The target was the competence protein ComFB from Alteromonadaceae, possibly a single domain of it. Its site was largely helical, mixing hydrophobic residues (F13, I19, L30, L33, V53, L56) with acidic ones (E17, D31, D52, D54, D61) and histidines such as H20 and H25.

Target sequence: MRLSEEIHNFTEFLLGEQIHALEIHKRCDLDTLQDLCCLVLNRLPPRYIRHDVDVLSAISDAEREQLVEKTKVAIEESLKFLEQDRRQAPRD

The binder was a 91-residue minibinder that initially met the target through helices 2 and 4.

Starting sequence: SEEIKRKLKESVEEVIGLMKEILKLESPRRISFEANHVKNRISINTAWFLKRGEKDTALQLLKLLKSFAKNFPKLSSVSRYLDRVKRRVSQ

Modelled complex:
Amino acid sequence: MRLSEEIHNFTEFLLGEQIHALEIHKRCDLDTLQDLCCLVLNRLPPRYIRHDVDVLSAISDAEREQLVEKTKVAIEESLKFLEQDRRQAPRD
Amino acid sequence: SEEIKRKLKESVEEVIGLMKEILKLESPRRISFEANHVKNRISINTAWFLKRGEKDTALQLLKLLKSFAKNFPKLSSVSRYLDRVKRRVSQ
Repeated sequence: MRLSEEIHNFTEFLLGEQIHALEIHKRCDLDTLQDLCCLVLNRLPPRYIRHDVDVLSAISDAEREQLVEKTKVAIEESLKFLEQDRRQAPRD
Repeated sequence: SEEIKRKLKESVEEVIGLMKEILKLESPRRISFEANHVKNRISINTAWFLKRGEKDTALQLLKLLKSFAKNFPKLSSVSRYLDRVKRRVSQ
């Protein structure tokens, strides 16, 4: 259930940007990709905002830089975990 | 300015390019996943203009993207998102 289409998690936004920048969406089937998203988001602090057009000013530059780095680390560790779980090919 | 005009052209080309990639997809789940990325790119490109006081150009961007998105059912969630962002920018 969504509380509102006007509530957005900035951390989820950053994850989406990193997934596409690293082209992870091309290497994983959707189920693996959703597992990755859950693993990563559960390791990162949420940061809720109401106006997504404020995305470039939602947090300080220092806070944003730290969150980006935490996101990269979480992605790397989560991919390693999922690959060790021996999931090889997209099911779709 | 020339920078604003170039950024507008680049922003339209980027987002329409992403929307065209969605049109090639058949899986509703995959379409939904990629539509969320398109929405992220819309918000970033719109915010870029707003941060620089270019409200009219931000509205022009949204209008151009809507004119493309409204023609395709696969882009319905993107089309609705564009309406929401335009309302917010207009306030």

Each design was made from, and compared with, the best one so far, called the reference. All structures, and every gain, loss or lack of change in binding, were computed rather than measured.

## Design 1: R41Y

Tyrosine replaced R41 in binder helix 2, which formed a salt bridge with target E17. The mutation was predicted to weaken binding and was dropped. Y41 only grazed target E17 and H20, so the likely cost was the loss of a charge pair that a neutral ring could not replace.

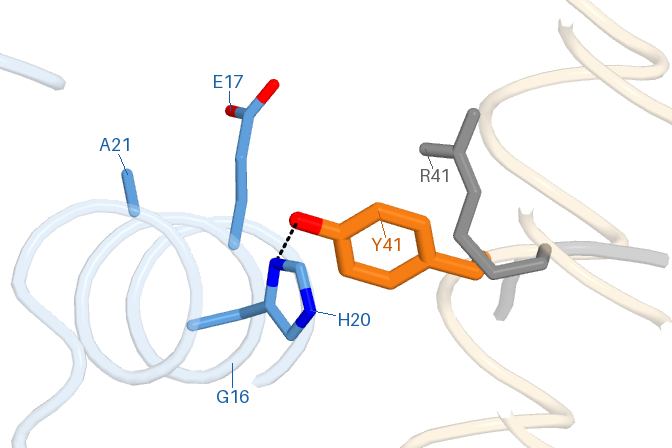
R41Y near target G16, E17, H20 and A21, with the old side chain in gray, the new one in orange and target residues in blue. Here and below, any dashes link polar atoms that lie close in one sampled model; a bond that most other predictions lack is treated as absent in the text.

## Design 2: S43H

Binder S43, in helix 2, lay against target D52 and was changed to histidine. A less stable complex was predicted, and serine stayed. H43 reached target H51, D52 and L56, but binder A47 lost target L56, and the hydrogen bond from binder Y81 moved from target D52 to H51. The larger ring may have disturbed the fit of its neighbors.

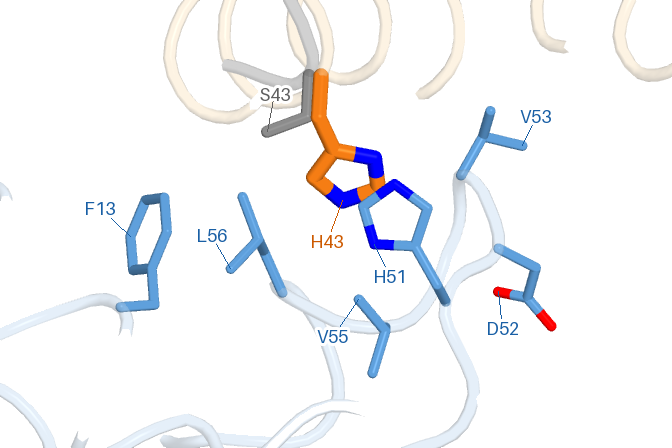
S43H with target F13, H51, D52, V53, V55 and L56.

## Design 3: F33K

Lysine took the place of F33, a helix 2 residue whose ring rested on target L30 and L33. This was predicted to weaken binding greatly, and the reference stood. No reliable bound arrangement emerged, so the lysine's contacts were unknown. Placing a charge against hydrophobic leucines was a plausible cause.

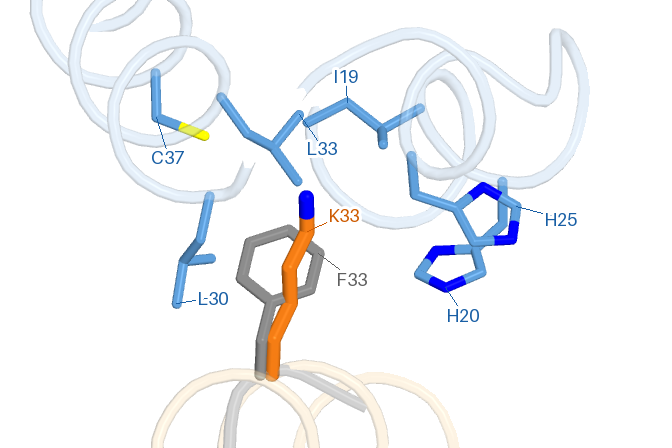
F33K overlaid on the reference pose, with target I19, H20, H25, L30, L33 and C37.

## Design 4: H37L

H37, one turn further along binder helix 2, touched target H20 and was mutated to leucine. The change was predicted to strengthen binding greatly, and this design became the reference. L37 kept target H20 and added I19. Binder helix 1 also joined the interface: L18 met target H20, while E21 hydrogen-bonded to target H25 and paired with target K26. Binder E34 lost its hydrogen bond to target H20. The gain may have come from this wider adjustment as much as from the leucine's own packing.

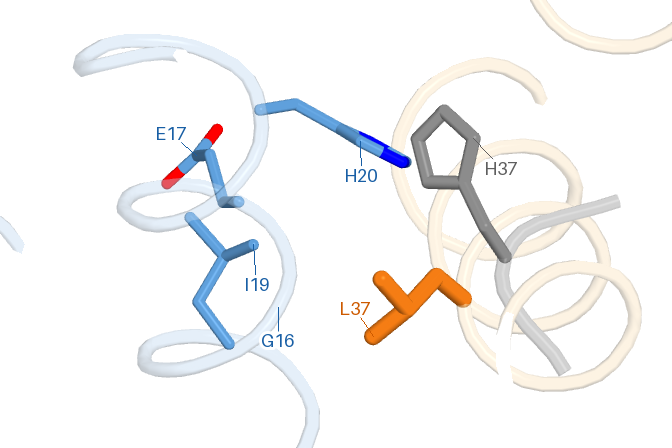
H37L beside target G16, E17, I19 and H20.

## Design 5: E34H

In the new reference, E34 of binder helix 2 leaned on target H25. Exchanging it for histidine was predicted to destabilize the complex severely, so glutamate was retained. H34 still contacted target H25, but binder E21 lost its hydrogen bond to that residue, and binder L37 shifted from target I19 to G16. An acid may have suited the neighboring target histidine better than another imidazole did, although the contacts did not fully explain so large an effect.

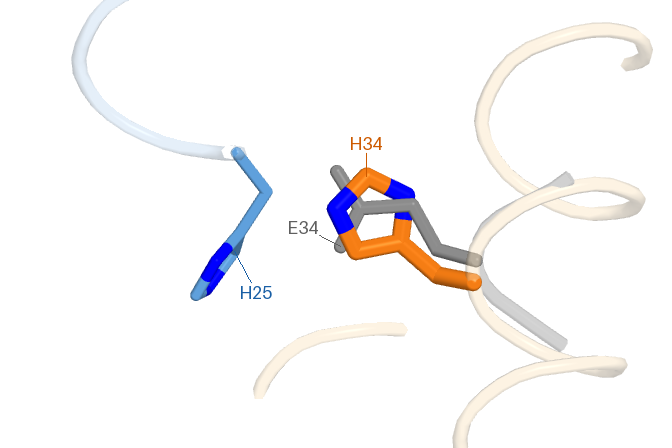
E34H next to target H25.

## Design 6: I44S

Serine was substituted for I44, which extended from binder helix 2 to target F13, E17 and L56. Binding was predicted to strengthen, making H37L+I44S the reference. S44 gave up that packing and donated a hydrogen bond to target E17. Further along the helix, binder F33 gained target I19 and binder L37 gained target G16 and H25, although binder E21 lost its links to target H25 and K26. A small hydroxyl probably suited the carboxylate better than a branched hydrocarbon, and may have let the helix settle differently.

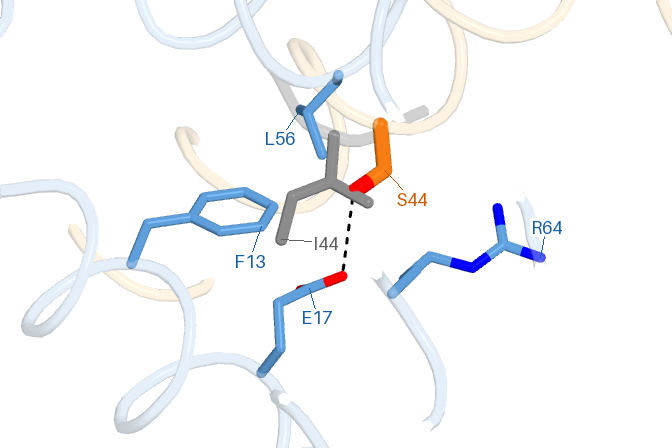
I44S among target F13, E17, L56 and R64.

## Design 7: R30I

R30, early in binder helix 2, hydrogen-bonded to the backbone of target H25 and C28. With isoleucine there, predicted binding was about the same, and the mutation was not adopted. I30 only brushed target L30, while binder R29 gained a hydrogen bond to target Q34 and binder R84 a salt bridge to target E6. Either the backbone bonds contributed little or the new contacts offset their loss.

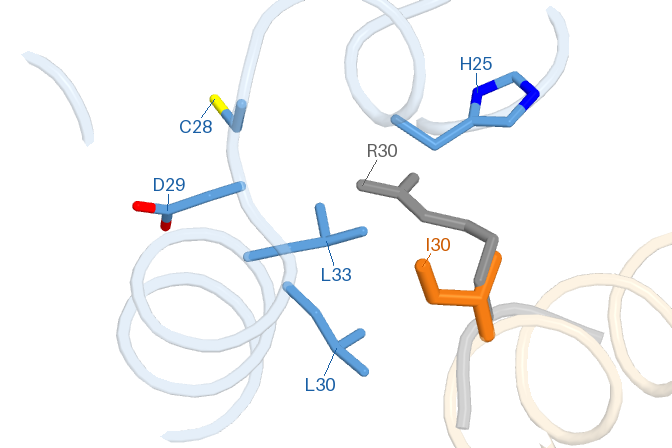
R30I with target H25, C28, D29, L30 and L33.

## Design 8: L37H

Binder L37, now in contact with target G16, I19 and H25, was returned to histidine while S44 remained. The predicted stability of the complex hardly changed, and the reference kept leucine. H37 lay against target H20 and hydrogen-bonded to it, and binder F33 moved from target I19 toward H20 and H25. Leucine's earlier advantage thus seemed to depend on context: with serine at position 44, histidine's polar contact apparently served about as well.

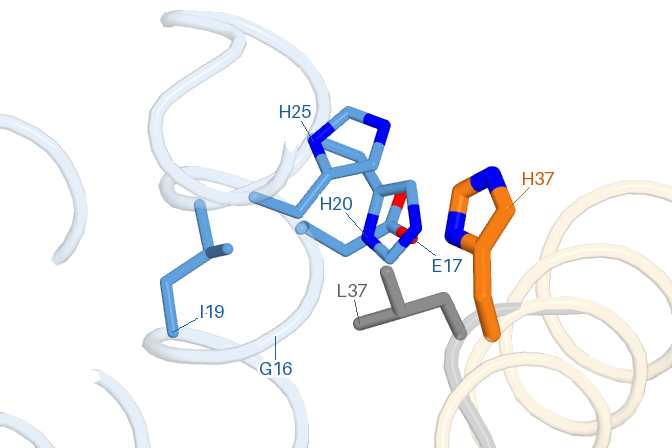
L37H near target G16, E17, I19, H20 and H25.

## Design 9: N40F

Phenylalanine replaced N40, which sat in the middle of binder helix 2 against target F13 and E17. The effect on binding was predicted to be neutral, so asparagine stayed. F40 spread across target E12, F13, G16 and E17, while binder F33 lost target I19. The broader contact brought no clear benefit, perhaps because the ring partly covered acidic residues that prefer water.

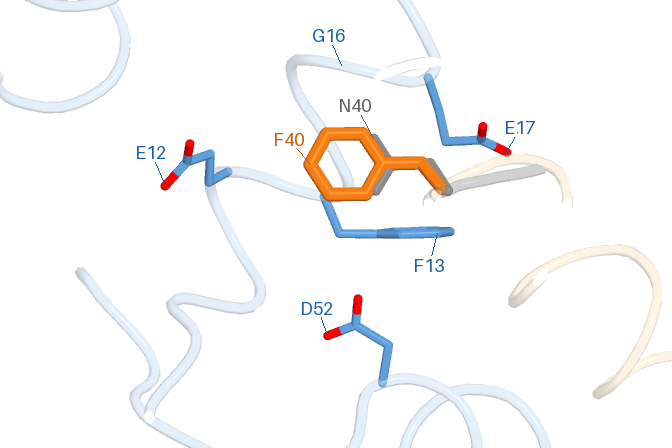
N40F with target E12, F13, G16, E17 and D52.

## Design 10: F33Y

Binder F33, by now nestled among target I19, L30, L33 and C37, was changed to tyrosine. The added hydroxyl was predicted to destabilize the complex, and the design was set aside. Y33 held on to target L30 and L33 but not I19 or C37. As with lysine, a polar group seemed poorly suited to this hydrophobic patch.

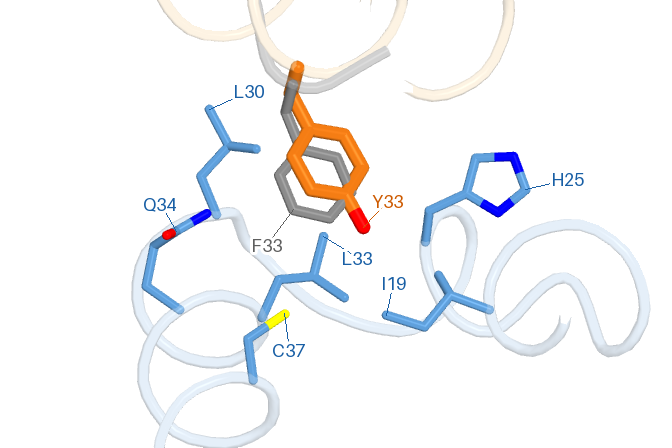
F33Y among target I19, H25, L30, L33, Q34 and C37.

## Design 11: S43H

Histidine was tried at binder position 43 in the H37L+I44S background, where serine made only glancing contact with target F13, D52, V53 and L56. It was predicted to weaken binding here too and was not kept. H43 rested on target F13, but binder T46 lost target V53 and binder A47 lost target L56. That A47 contact disappeared in both backgrounds, suggesting that bulk at position 43 displaced the next turn of the helix.

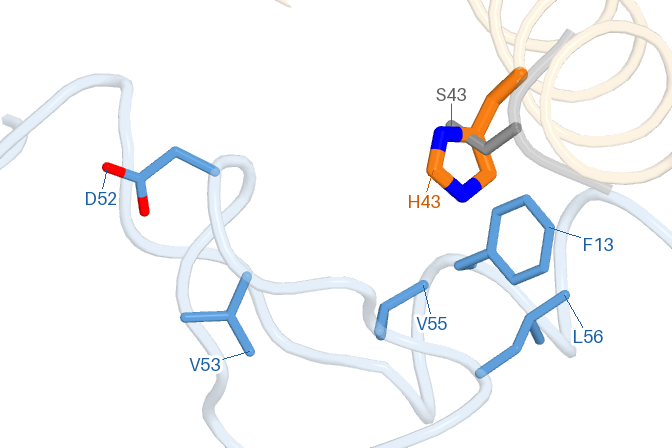
S43H beside target F13, D52, V53, V55 and L56.

## Design 12: R41S

Binder R41, which paired with target E17 and now also lay along H20, was mutated to serine. Much weaker binding was predicted, and arginine remained. S41 had no lasting contact with the target, and binder N40 also lost touch with target E17. Since both a large and a small neutral replacement fared badly, arginine's charge and reach were probably what mattered.

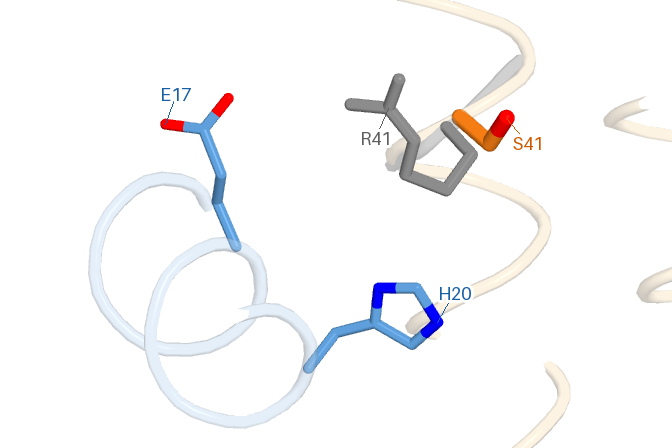
R41S near target E17 and H20.

## Design 13: F33M

Methionine was placed at binder position 33, where phenylalanine contacted target I19, L30, L33 and C37. The complex was predicted to be about as stable as before, and the reference was unchanged. M33 fitted against target H25, L30 and L33. Taken with lysine and tyrosine, this suggested that the position needed a sizeable nonpolar side chain, though not necessarily an aromatic one.

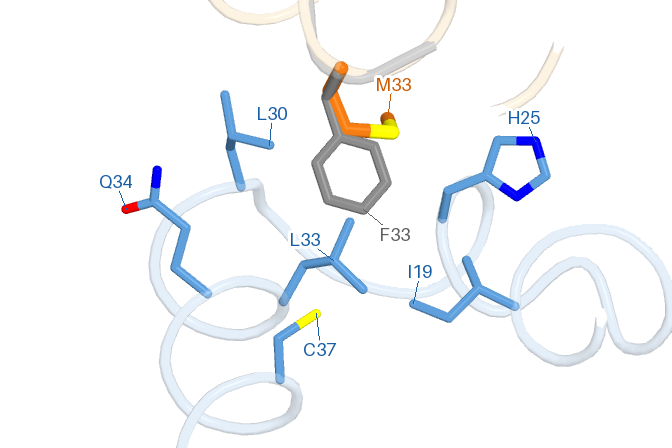
F33M with target I19, H25, L30, L33, Q34 and C37.

## Design 14: T46V

T46, late in binder helix 2, touched target V53 and was swapped for the similarly shaped valine. This left predicted binding essentially unchanged and was not carried forward. V46 made the same contact and no others changed, so the threonine hydroxyl probably added little to the interface.

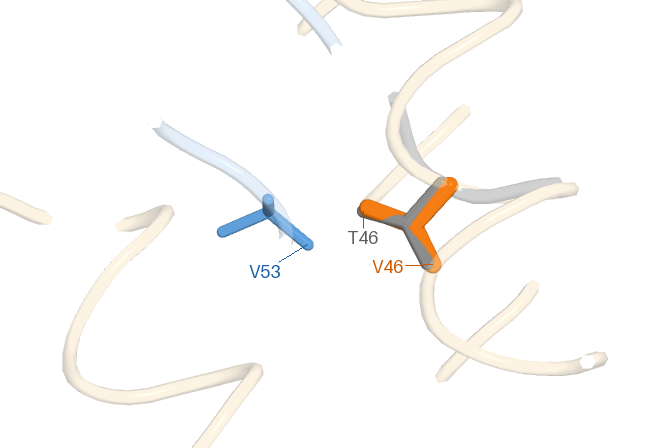
T46V next to target V53.

## Design 15: Y81N

Asparagine replaced Y81 in binder helix 4, which only skimmed target H8 and D52. No appreciable change in binding was predicted, and tyrosine was left in place. N81 made no persistent target contact. Binder S43 gained a hydrogen bond to target D52, and binder R84 lost its bond to target H8. The ring appeared to be peripheral in this reference.

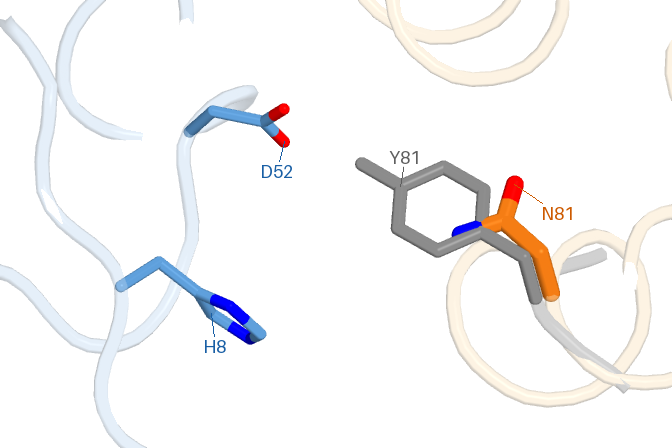
Y81N near target H8 and D52.

## Design 16: A47R

Binder A47, whose methyl group in helix 2 met target L56 and S57, was changed to arginine. The mutation was predicted to destabilize the complex and was discarded. R47 formed salt bridges with target D54 and D61 but also came close to the positive charge of target R64. Binder K51 lost its contact with target S57 and its hydrogen bond to the backbone of target I59. Repulsion and the disturbance of K51 may have outweighed the new charge pairs.

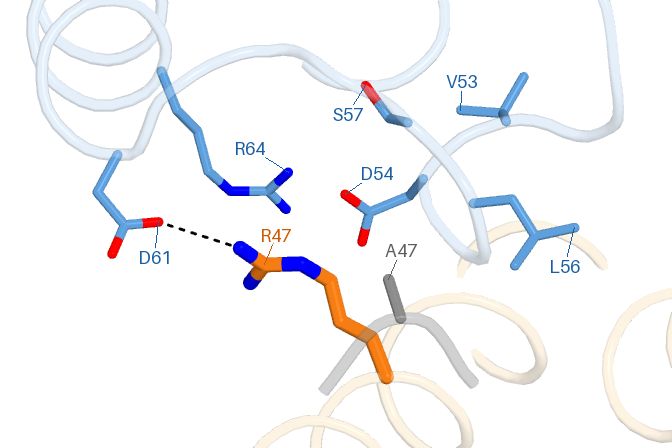
A47R among target V53, D54, L56, S57, D61 and R64.

## Design 17: L18M

L18 in binder helix 1 rested on target H20 and was exchanged for methionine. Predicted binding stayed level, so the reference retained leucine. M18 contacted the same histidine, while binder F33 lost target C37. Either hydrophobic side chain seemed able to cover this edge of the site.

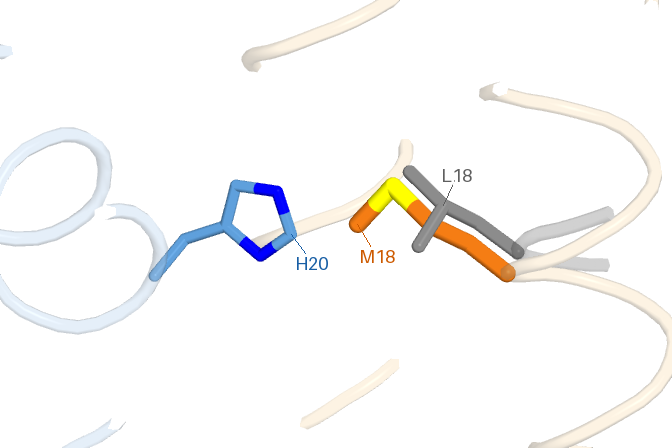
L18M beside target H20.

## Design 18: E34D

Binder E34, lying against target H25, was shortened to aspartate. The complex was predicted to be neither clearly stabilized nor destabilized, and the mutation was not taken up. D34 made only faint contact with target H25, while binder R29 gained a hydrogen bond to target Q34 and binder R84 a salt bridge to target E6. The contrast with E34H suggested that negative charge mattered more here than close packing.

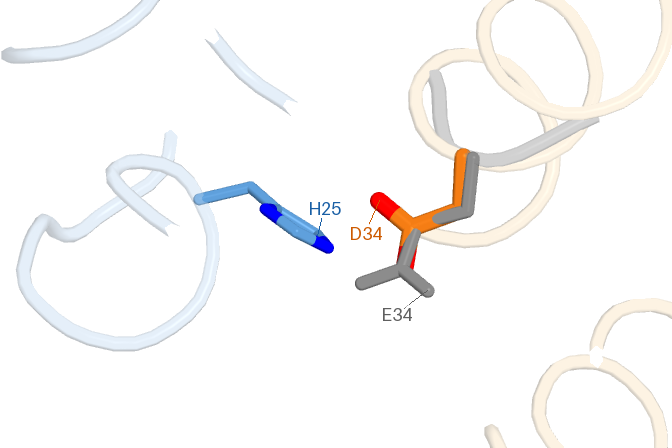
E34D next to target H25.

## Overall result and what the target wanted

The best design was H37L+I44S, which was predicted to bind far more strongly than the starting binder and had a confidently modelled interface.

Final sequence: SEEIKRKLKESVEEVIGLMKEILKLESPRRISFEANLVKNRISSNTAWFLKRGEKDTALQLLKLLKSFAKNFPKLSSVSRYLDRVKRRVSQ

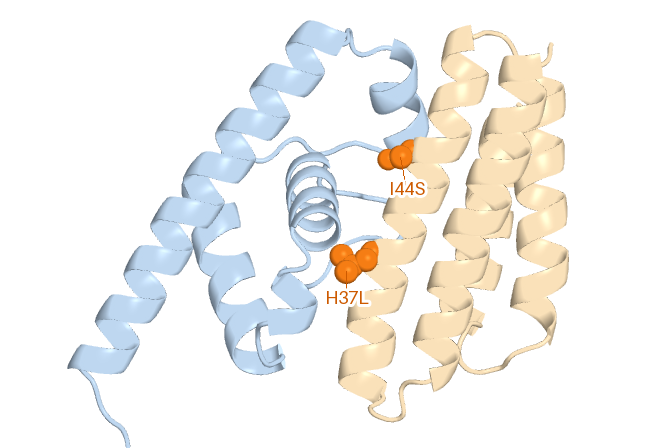
The whole final complex, with the target in pale blue, the binder in pale orange and the H37L+I44S side chains as orange spheres.

The predictions favored an interface carried by binder helix 2. Its clearest needs were a sizeable nonpolar residue at position 33 (phenylalanine or methionine) against target L30 and L33, an acid at 34 near target H25, and arginine at 41 to pair with target E17. At 44, serine hydrogen-bonded to that same glutamate was preferred over isoleucine. Leucine at 37 was strongly favored alongside binder I44, but histidine did about as well once S44 was present. Small residues suited binder positions 43 and 47, which faced the target stretch from D52 to S57.

Binder positions 18, 30, 40, 46 and 81 each tolerated the one replacement tried, without gain. The changes to avoid, according to the predictions, were a charge or hydroxyl at 33, histidine at 34 or 43, a neutral residue at 41, and arginine at 47, close to target R64.